# Mutating a minibinder against a Chitinophagaceae plasmid stabilization protein

A lone histidine sits on a helix in the binding site of this target, a plasmid stabilization protein from Chitinophagaceae. Around it lie exposed leucines, acidic side chains and a neighbouring strand. All structures and outcomes here come from comparing computed models, not from measurement.

Target sequence: MGFQVLIKQEAHEDALAAYNYYEEKQAGLGERFLESLLNRYRQLSENPMANGFIAEDPLGVLRDVRLKRYPYVVVYEIIDQEVIVYAVHNTYRNPQNKLRKV

Starting binder, 90 residues: MEKEKFIEKFNKFKDKFLEIMEKKSSESVSAFKSVIKNIKDDEEQSNEFKYFIKMMKLIFRKIDDRRAAFNEVESLFSFQEDKVKELEKE

The predicted pose of the binder on its target:
Amino acid sequence: MGFQVLIKQEAHEDALAAYNYYEEKQAGLGERFLESLLNRYRQLSENPMANGFIAEDPLGVLRDVRLKRYPYVVVYEIIDQEVIVYAVHNTYRNPQNKLRKV
Amino acid sequence: MEKEKFIEKFNKFKDKFLEIMEKKSSESVSAFKSVIKNIKDDEEQSNEFKYFIKMMKLIFRKIDDRRAAFNEVESLFSFQEDKVKELEKE
């Protein structure tokens, strides 16, 4: 029993931007970031209910989970047996961007 | 020139991915992994293409559930296809 993880275009753009940032800092560091991101996507496919809701979400449906060792959160929603990933948000940037949906 | 190289390499990968999706056999997965392994990082490749290749390699290495891995790859291809369409309109 697992959830299908669906990554929205904006979340891919966030991940690409983070990848570029870390590769600019050090070759290979972007790949390590992607490994941490995929570990969270795998965890979401197994148990997306383990993470709490975003308190500031007016619709009360968005959840987030932090990457290990990186200042990023994966912002997502659970719909039936699907996990919809809307964003991979850098926690040092404007937190209102976490709440953008579709 | 750089856009043309990116589009060509992406279309080759799309063709191989579609072949794997049609067959859905362990032999087709192994062939696709071999194609990915043989792609060398070219300094003239765009960061979008490098991201695409590294995500592909990581998905097949890190996700043991074959169906889950294919779902993630499908999402990644959709993202890259939209990027290719943006380049073709320029």

The binder's helix 3 lies against the target's helices, while helix 4 reaches the strand and that histidine, His12. Every mutation is in the binder, and each design is compared with the baseline, the best design so far. Residues numbered 47 and above are the binder's; lower numbers are the target's unless stated otherwise.

## R67I and E72L

Is this design a predicted improvement over the starting binder?

Prediction: Yes, an improvement, and it becomes the baseline. On helix 4, Glu72 only grazes the target, whereas Leu72 packs against strand residues Val5 and Ile7. Leu76 also gains contact with His12. Position 67 makes no steady contact either way, so matching leucine to a nonpolar patch is the likelier cause.

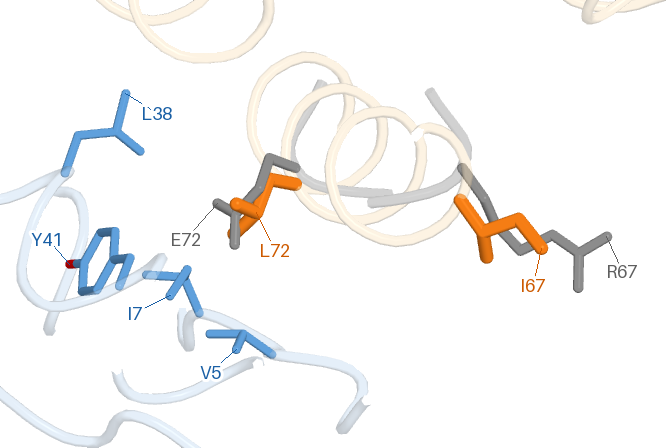
E72L and R67I near target Val5, Ile7 and Tyr41, with old side chains gray, new ones orange and target residues blue. In every panel, a dashed line is a polar contact in that particular model; some don't hold up in repeat predictions, and the text doesn't count them.

## E48M and M55W

Do these mutations hurt predicted binding?

Prediction: Yes, badly, and no reliable complex emerges. In the baseline, helix 3 rests Glu48 on target Leu16 and Met55 on Leu34. Tryptophan may be too bulky to replace the flexible methionine, though neither mutation is tested alone.

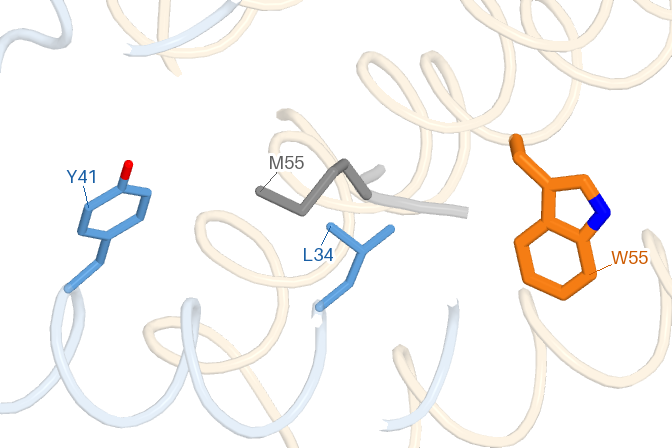
M55W laid onto the baseline pose, near target Leu34 and Tyr41.

## N71D

Is predicted binding gained or reduced with N71D?

Prediction: Gained, and Asp71 is carried forward. Asn71 on helix 4 only brushes the target's Gln4, while aspartate packs against it. The similarly sized carboxylate may suit glutamine's hydrogen-donating amide better.

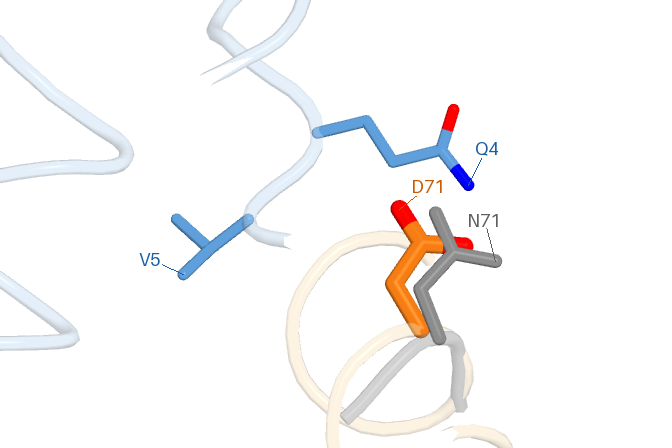
N71D beside target Gln4 and Val5.

## A68D, D71G and L76A

Are these mutations expected to increase affinity?

Prediction: No; a decrease is expected. Asp68 reaches target Gly2, and new backbone hydrogen bonds form with the strand. However, Gly71 has no side chain to rest on Gln4, Ala76 hardly reaches His12, and Ser75 loses its bond to Ile7. Trimming helix 4 may cost more than the new bonds repay.

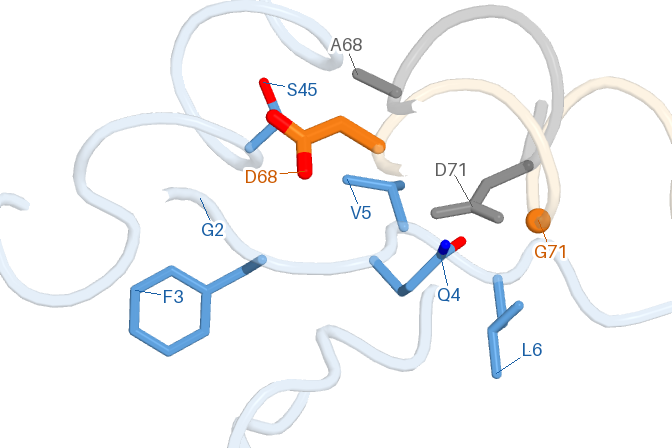
D71G and A68D near target Gly2, Gln4 and Val5.

## L58Y

If we make L58Y, do we lose predicted affinity?

Prediction: Yes, it falls sharply. Leu58 on helix 3 lies against target Leu34 and Glu35. Tyrosine keeps both contacts and adds a hydrogen bond to Glu31, while Leu38 trades Lys62 for Met55. These contacts do not explain the loss; the larger ring may fit poorly.

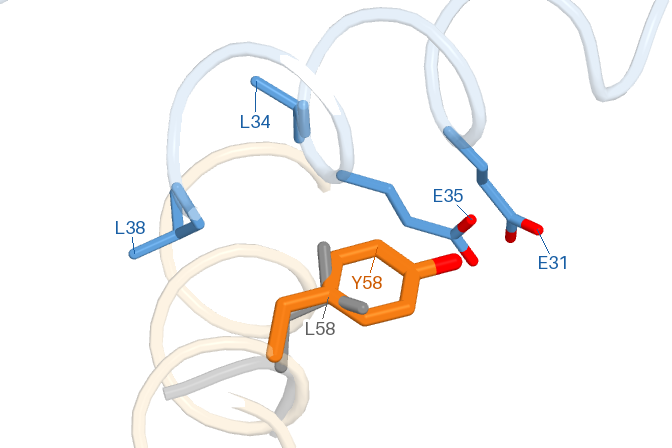
L58Y among target Glu31, Leu34, Glu35 and Leu38.

## A68G, L72Y and S75E

Is this combination predicted to be favourable or unfavourable for binding?

Prediction: Strongly unfavourable. Tyr72 keeps target Val5 but loses leucine's contacts with Ile7 and Tyr41. Glu75 gives up serine's hydrogen bonds to His12 and the Ile7 backbone, and Gly68 may loosen helix 4. Any of these could contribute.

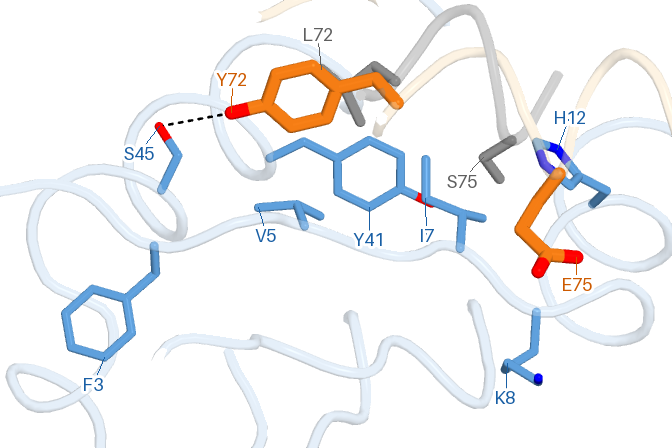
L72Y and S75E near target Val5, Ile7, His12 and Tyr41.

## M55G, L72N and F79L

Is this design a predicted improvement over the baseline?

Prediction: No, it is a large step backward, with no dependable pose. The mutations remove Met55 from target Leu34, put a polar group at the Val5 and Ile7 patch, and replace the ring spanning Gln9, His12 and Glu13. Nonpolar packing probably suffers on both binder helices.

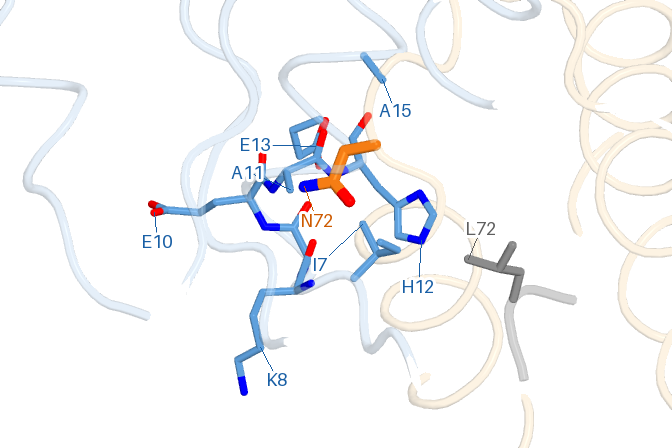
L72N laid onto the baseline pose, with target residues including Ile7, Gln9 and His12.

## L58I, L72A, L76M and F79Y

Do these mutations hurt predicted binding?

Prediction: Yes, severely, and the binder's placement becomes uncertain. The swaps look mild, but all four alter residues that pack against the target. Alanine probably cannot fill Leu72's place by Val5 and Ile7, and isoleucine branches differently from Leu58. The blame cannot be divided.

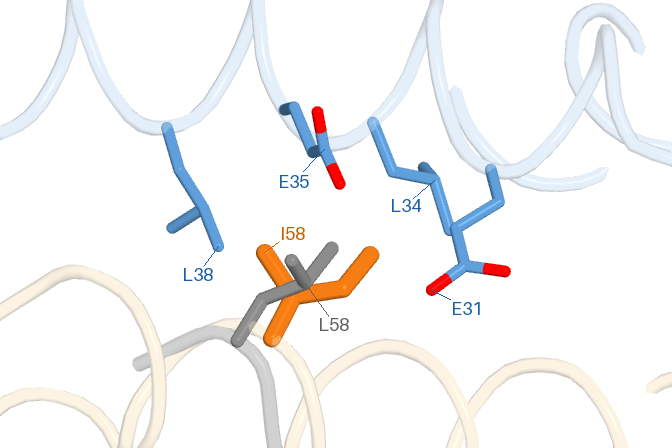
L58I near target Leu34, Glu35 and Leu38.

## N47I, E48K, Y51D and L58R

Is predicted binding gained or reduced with this set?

Prediction: Greatly reduced, with no trustworthy model of the complex. In the baseline, Asn47 hydrogen-bonds to target Asn20, and Tyr51 bonds to His12 while covering Ala15, Leu16 and Leu34. Isoleucine cannot make the first bond, and new charges at 48, 51 and 58 plausibly suit the target's leucines poorly.

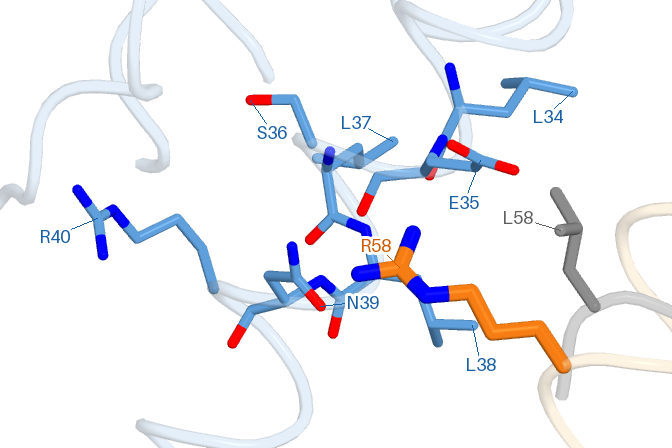
L58R laid onto the baseline pose, near target Leu34, Glu35 and Leu38.

## K50Y and L58A

Are these mutations expected to increase affinity?

Prediction: No; a large decrease is expected. On helix 3, Tyr50 leans on target Tyr19 just as lysine does. Ala58 touches Leu38 but abandons Leu34 and Glu35, making the shortened side chain the likelier culprit.

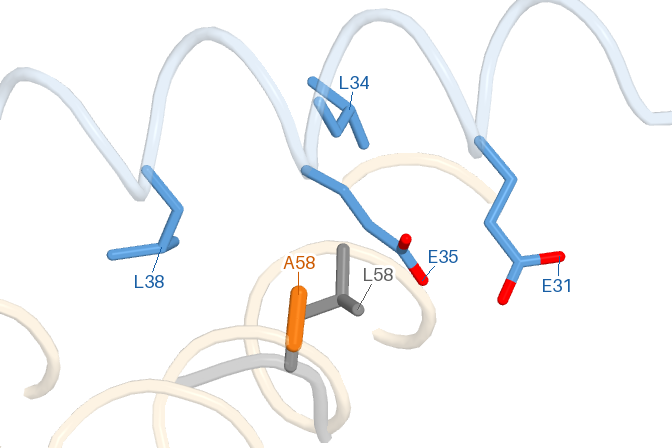
L58A near target Leu34, Glu35 and Leu38.

## E48D, I63F, A68D and D82K

If we make these mutations, do we lose predicted affinity?

Prediction: No, we gain it, and all four join the baseline. On helix 3, Phe63 keeps isoleucine's contacts with target Leu38 and Arg42 and extends to Tyr41. Nearby, Lys62 leaves Leu38 to bond with Glu35 and Asn39. Asp48, Asp68 and Lys82 touch the target only lightly, although Lys82 brings a positive charge near Glu13. The broader ring may help most, but it is not tested alone. The gain comes despite Ser75 losing its bond to Ile7.

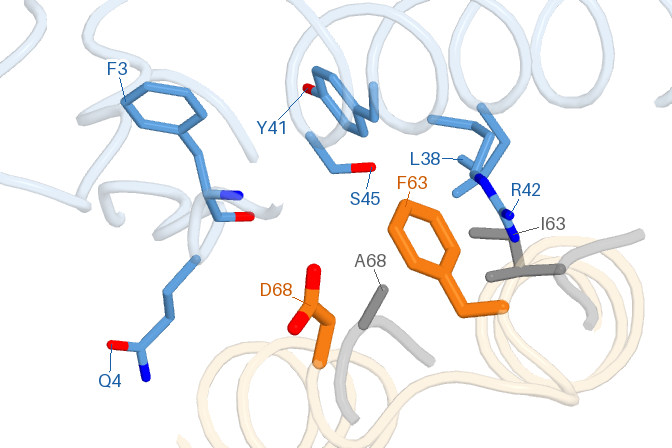
I63F and A68D near target Gln4, Leu38, Tyr41 and Arg42.

## M55D, K62R and D68I

Is this combination predicted to be favourable or unfavourable for binding?

Prediction: Very unfavourable, and no convincing pose is found. Arginine keeps the charge that Lys62 offers target Glu35, and Asp68 has only glancing contacts to lose. Suspicion falls on Asp55, which puts a charge where methionine covers Leu34 and Leu38.

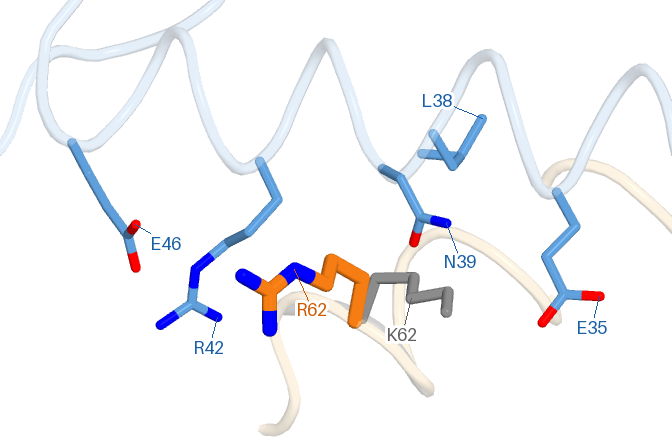
K62R laid onto the baseline pose, near target Glu35, Asn39 and Arg42.

## K62F

Is the K62F design a predicted improvement over the baseline?

Prediction: No, it is on par, so the baseline stands. Phenylalanine gives up lysine's salt bridge to target Glu35 and hydrogen bond to Asn39, and packs against Leu38 and Asn39 instead. The backbone bond to Arg42 remains. Packing seems to offset the lost polar bonds.

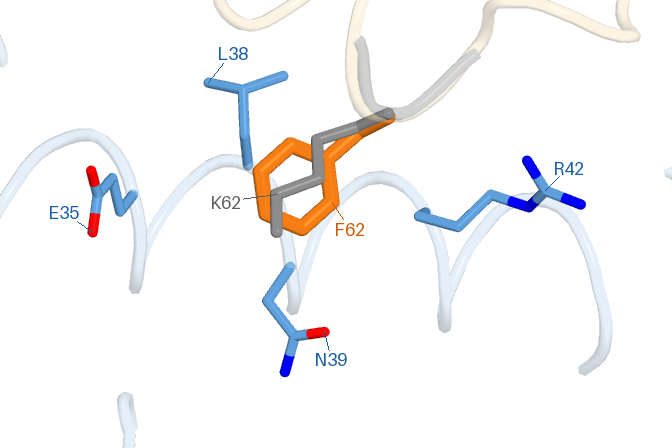
K62F among target Glu35, Leu38, Asn39 and Arg42.

## K16L and E22K

Do these mutations hurt predicted binding?

Prediction: No, binding is essentially unchanged, and neither is kept. Both positions lie on the binder's helix 1 and make no lasting target contact before or after, which probably explains the indifference.

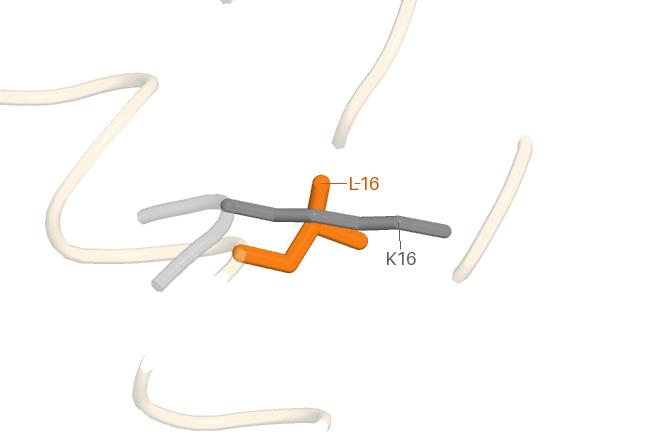
K16L in the binder, with no target residue close enough to draw.

## I59Y, D71H, S78N and F79H

Is predicted binding gained or reduced with this set?

Prediction: Sharply reduced. Tyr59 packs more fully on target Leu38, but Phe63 loses that contact and Lys62 loses its salt bridge. His71 drops the hydrogen bond aspartate now makes to Gln4, and Asn78 loses a faint touch on Gln9. His79 bonds to Glu13 but no longer covers Leu16. The scattered losses apparently outweigh the gains.

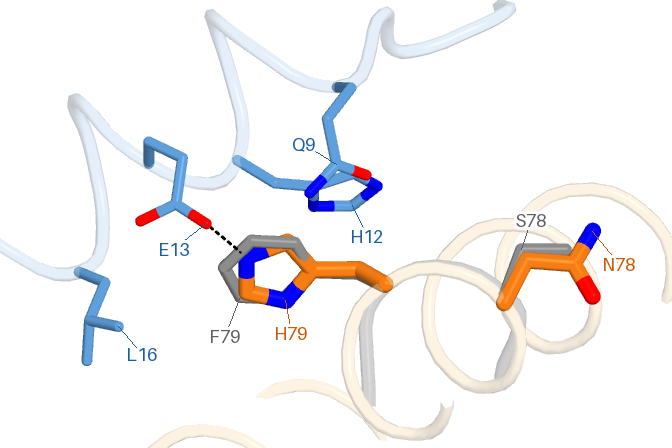
F79H and S78N near target Gln9, His12, Glu13 and Leu16.

## Y51L and D71N

Are these mutations expected to increase affinity?

Prediction: No; a steep decrease is expected, and the pose is unreliable. Leucine lacks both Tyr51's hydroxyl for target His12 and its broad ring for Ala15, Leu16, Tyr19 and Leu34. D71N also undoes an earlier gain, so Y51L cannot take all the blame.

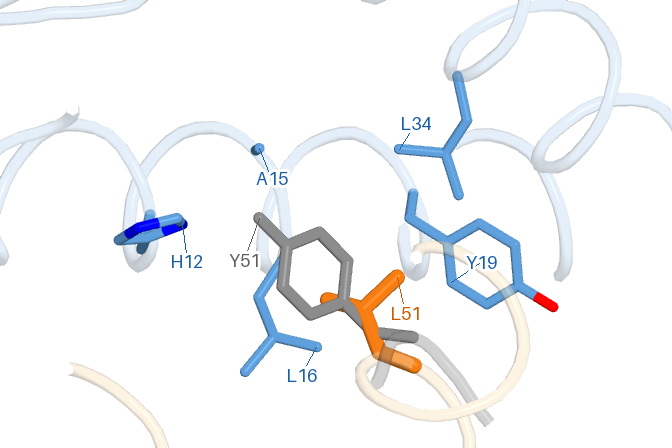
Y51L among target His12, Ala15, Leu16, Tyr19 and Leu34.

## N47L, K54R, F63V and L76W

If we make these mutations, do we lose predicted affinity?

Prediction: Yes, it falls steeply, and the binder finds no credible position. Leu47 cannot hydrogen-bond to target Asn20, Val63 offers less surface to Leu38 and Tyr41, and Trp76 may crowd His12. Arginine could in principle keep Lys54's salt bridge to Glu31. No single cause is established.

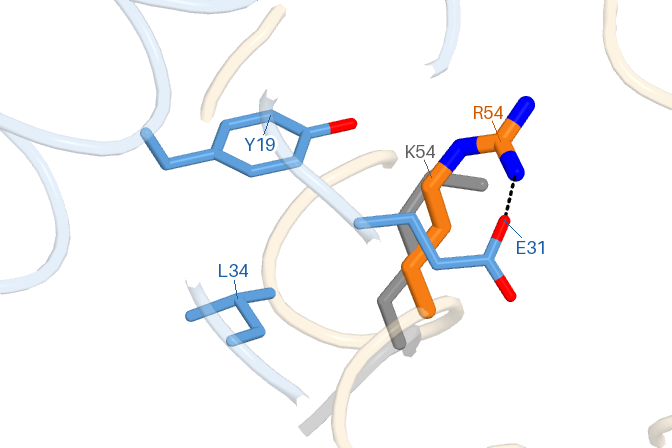
K54R near target Tyr19, Glu31 and Leu34.

## L58A, D71T, L72N and K83R

Is this combination predicted to be favourable or unfavourable for binding?

Prediction: Highly unfavourable. Ala58 again leaves target Leu34 and Glu35, and Thr71 loses Gln4. Asn72 hydrogen-bonds to the strand backbone but no longer packs on Val5. On helix 4, Arg83 trades the Glu13 salt bridge for contact with Leu16. The new contacts seemingly cannot replace the old.

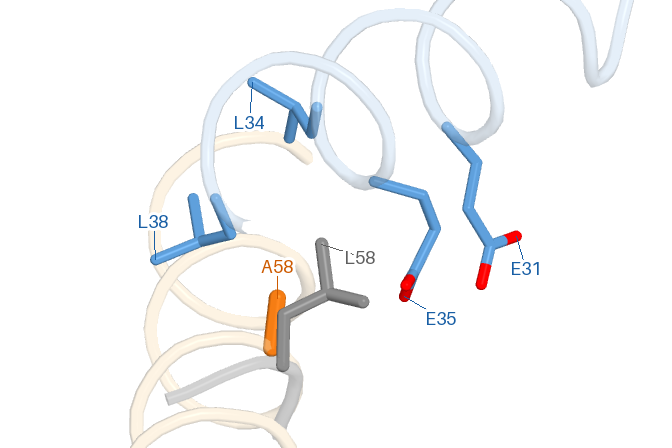
L58A beside target Glu31, Leu34, Glu35 and Leu38.

## K62F, E74A and K83F

Is this design a predicted improvement over the baseline?

Prediction: Yes, an improvement, and all three are kept. Phe62 packs on target Leu38, Asn39 and Arg42, while Phe83 exchanges the Glu13 salt bridge for packing on Leu16. Since K62F alone is neutral and position 74 has no steady contact, the ring on Leu16 is the likeliest source, though the mutations may cooperate.

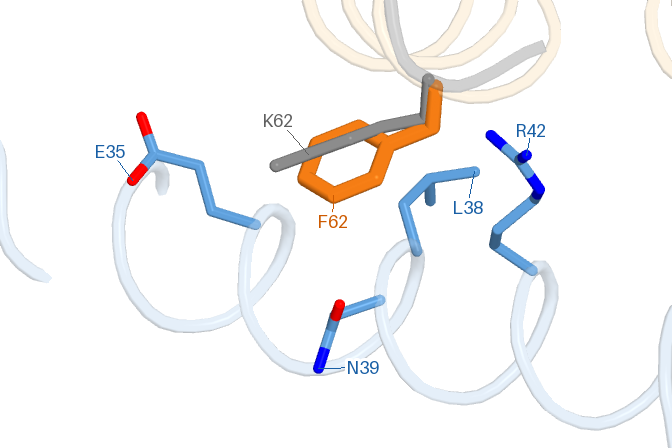
K62F near target Glu35, Leu38, Asn39 and Arg42.

## The best design

This last design is the best overall. It is predicted to bind far better than the start, with a confidently modelled interface.

Final sequence: MEKEKFIEKFNKFKDKFLEIMEKKSSESVSAFKSVIKNIKDDEEQSNDFKYFIKMMKLIFRFFDDRIDAFDLVASLFSFQEKFVKELEKE

It carries E48D, K62F, I63F, R67I, A68D, N71D, E72L, E74A, D82K and K83F. Lys82 now supplies the salt bridge to target Glu13.

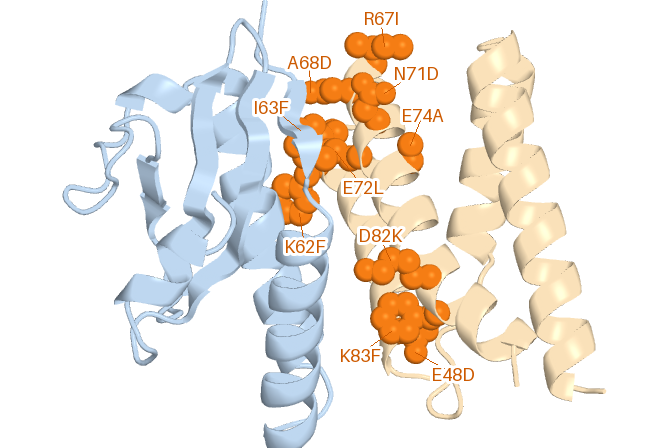
The final complex, with the target pale blue, the binder pale orange and side chains that differ from the start as orange spheres.

## What this target wants from a binder

The predictions favour a nonpolar core with polar partners around it. On helix 3, that means Tyr51 bonding to target His12, Met55 and Leu58 covering Leu34 and Leu38, and Phe63 reaching Tyr41. Position 62 accepts lysine or phenylalanine. At the edges, Asn47 pairs with Asn20, and Lys54 and Arg61 meet Glu31 and Glu35.

On helix 4, they favour Asp71 at target Gln4, Leu72 on Val5 and Ile7, Ser75 bonding to His12, and phenylalanines at 79 and 83 over Leu16.

They disfavour shrinking or charging the core residues, enlarging Met55 or Leu58, and trading snug packing for an extra hydrogen bond. Only N71D, L58Y and K62F are tested alone, so the other preferences are inferred from combined mutations and modelled contacts.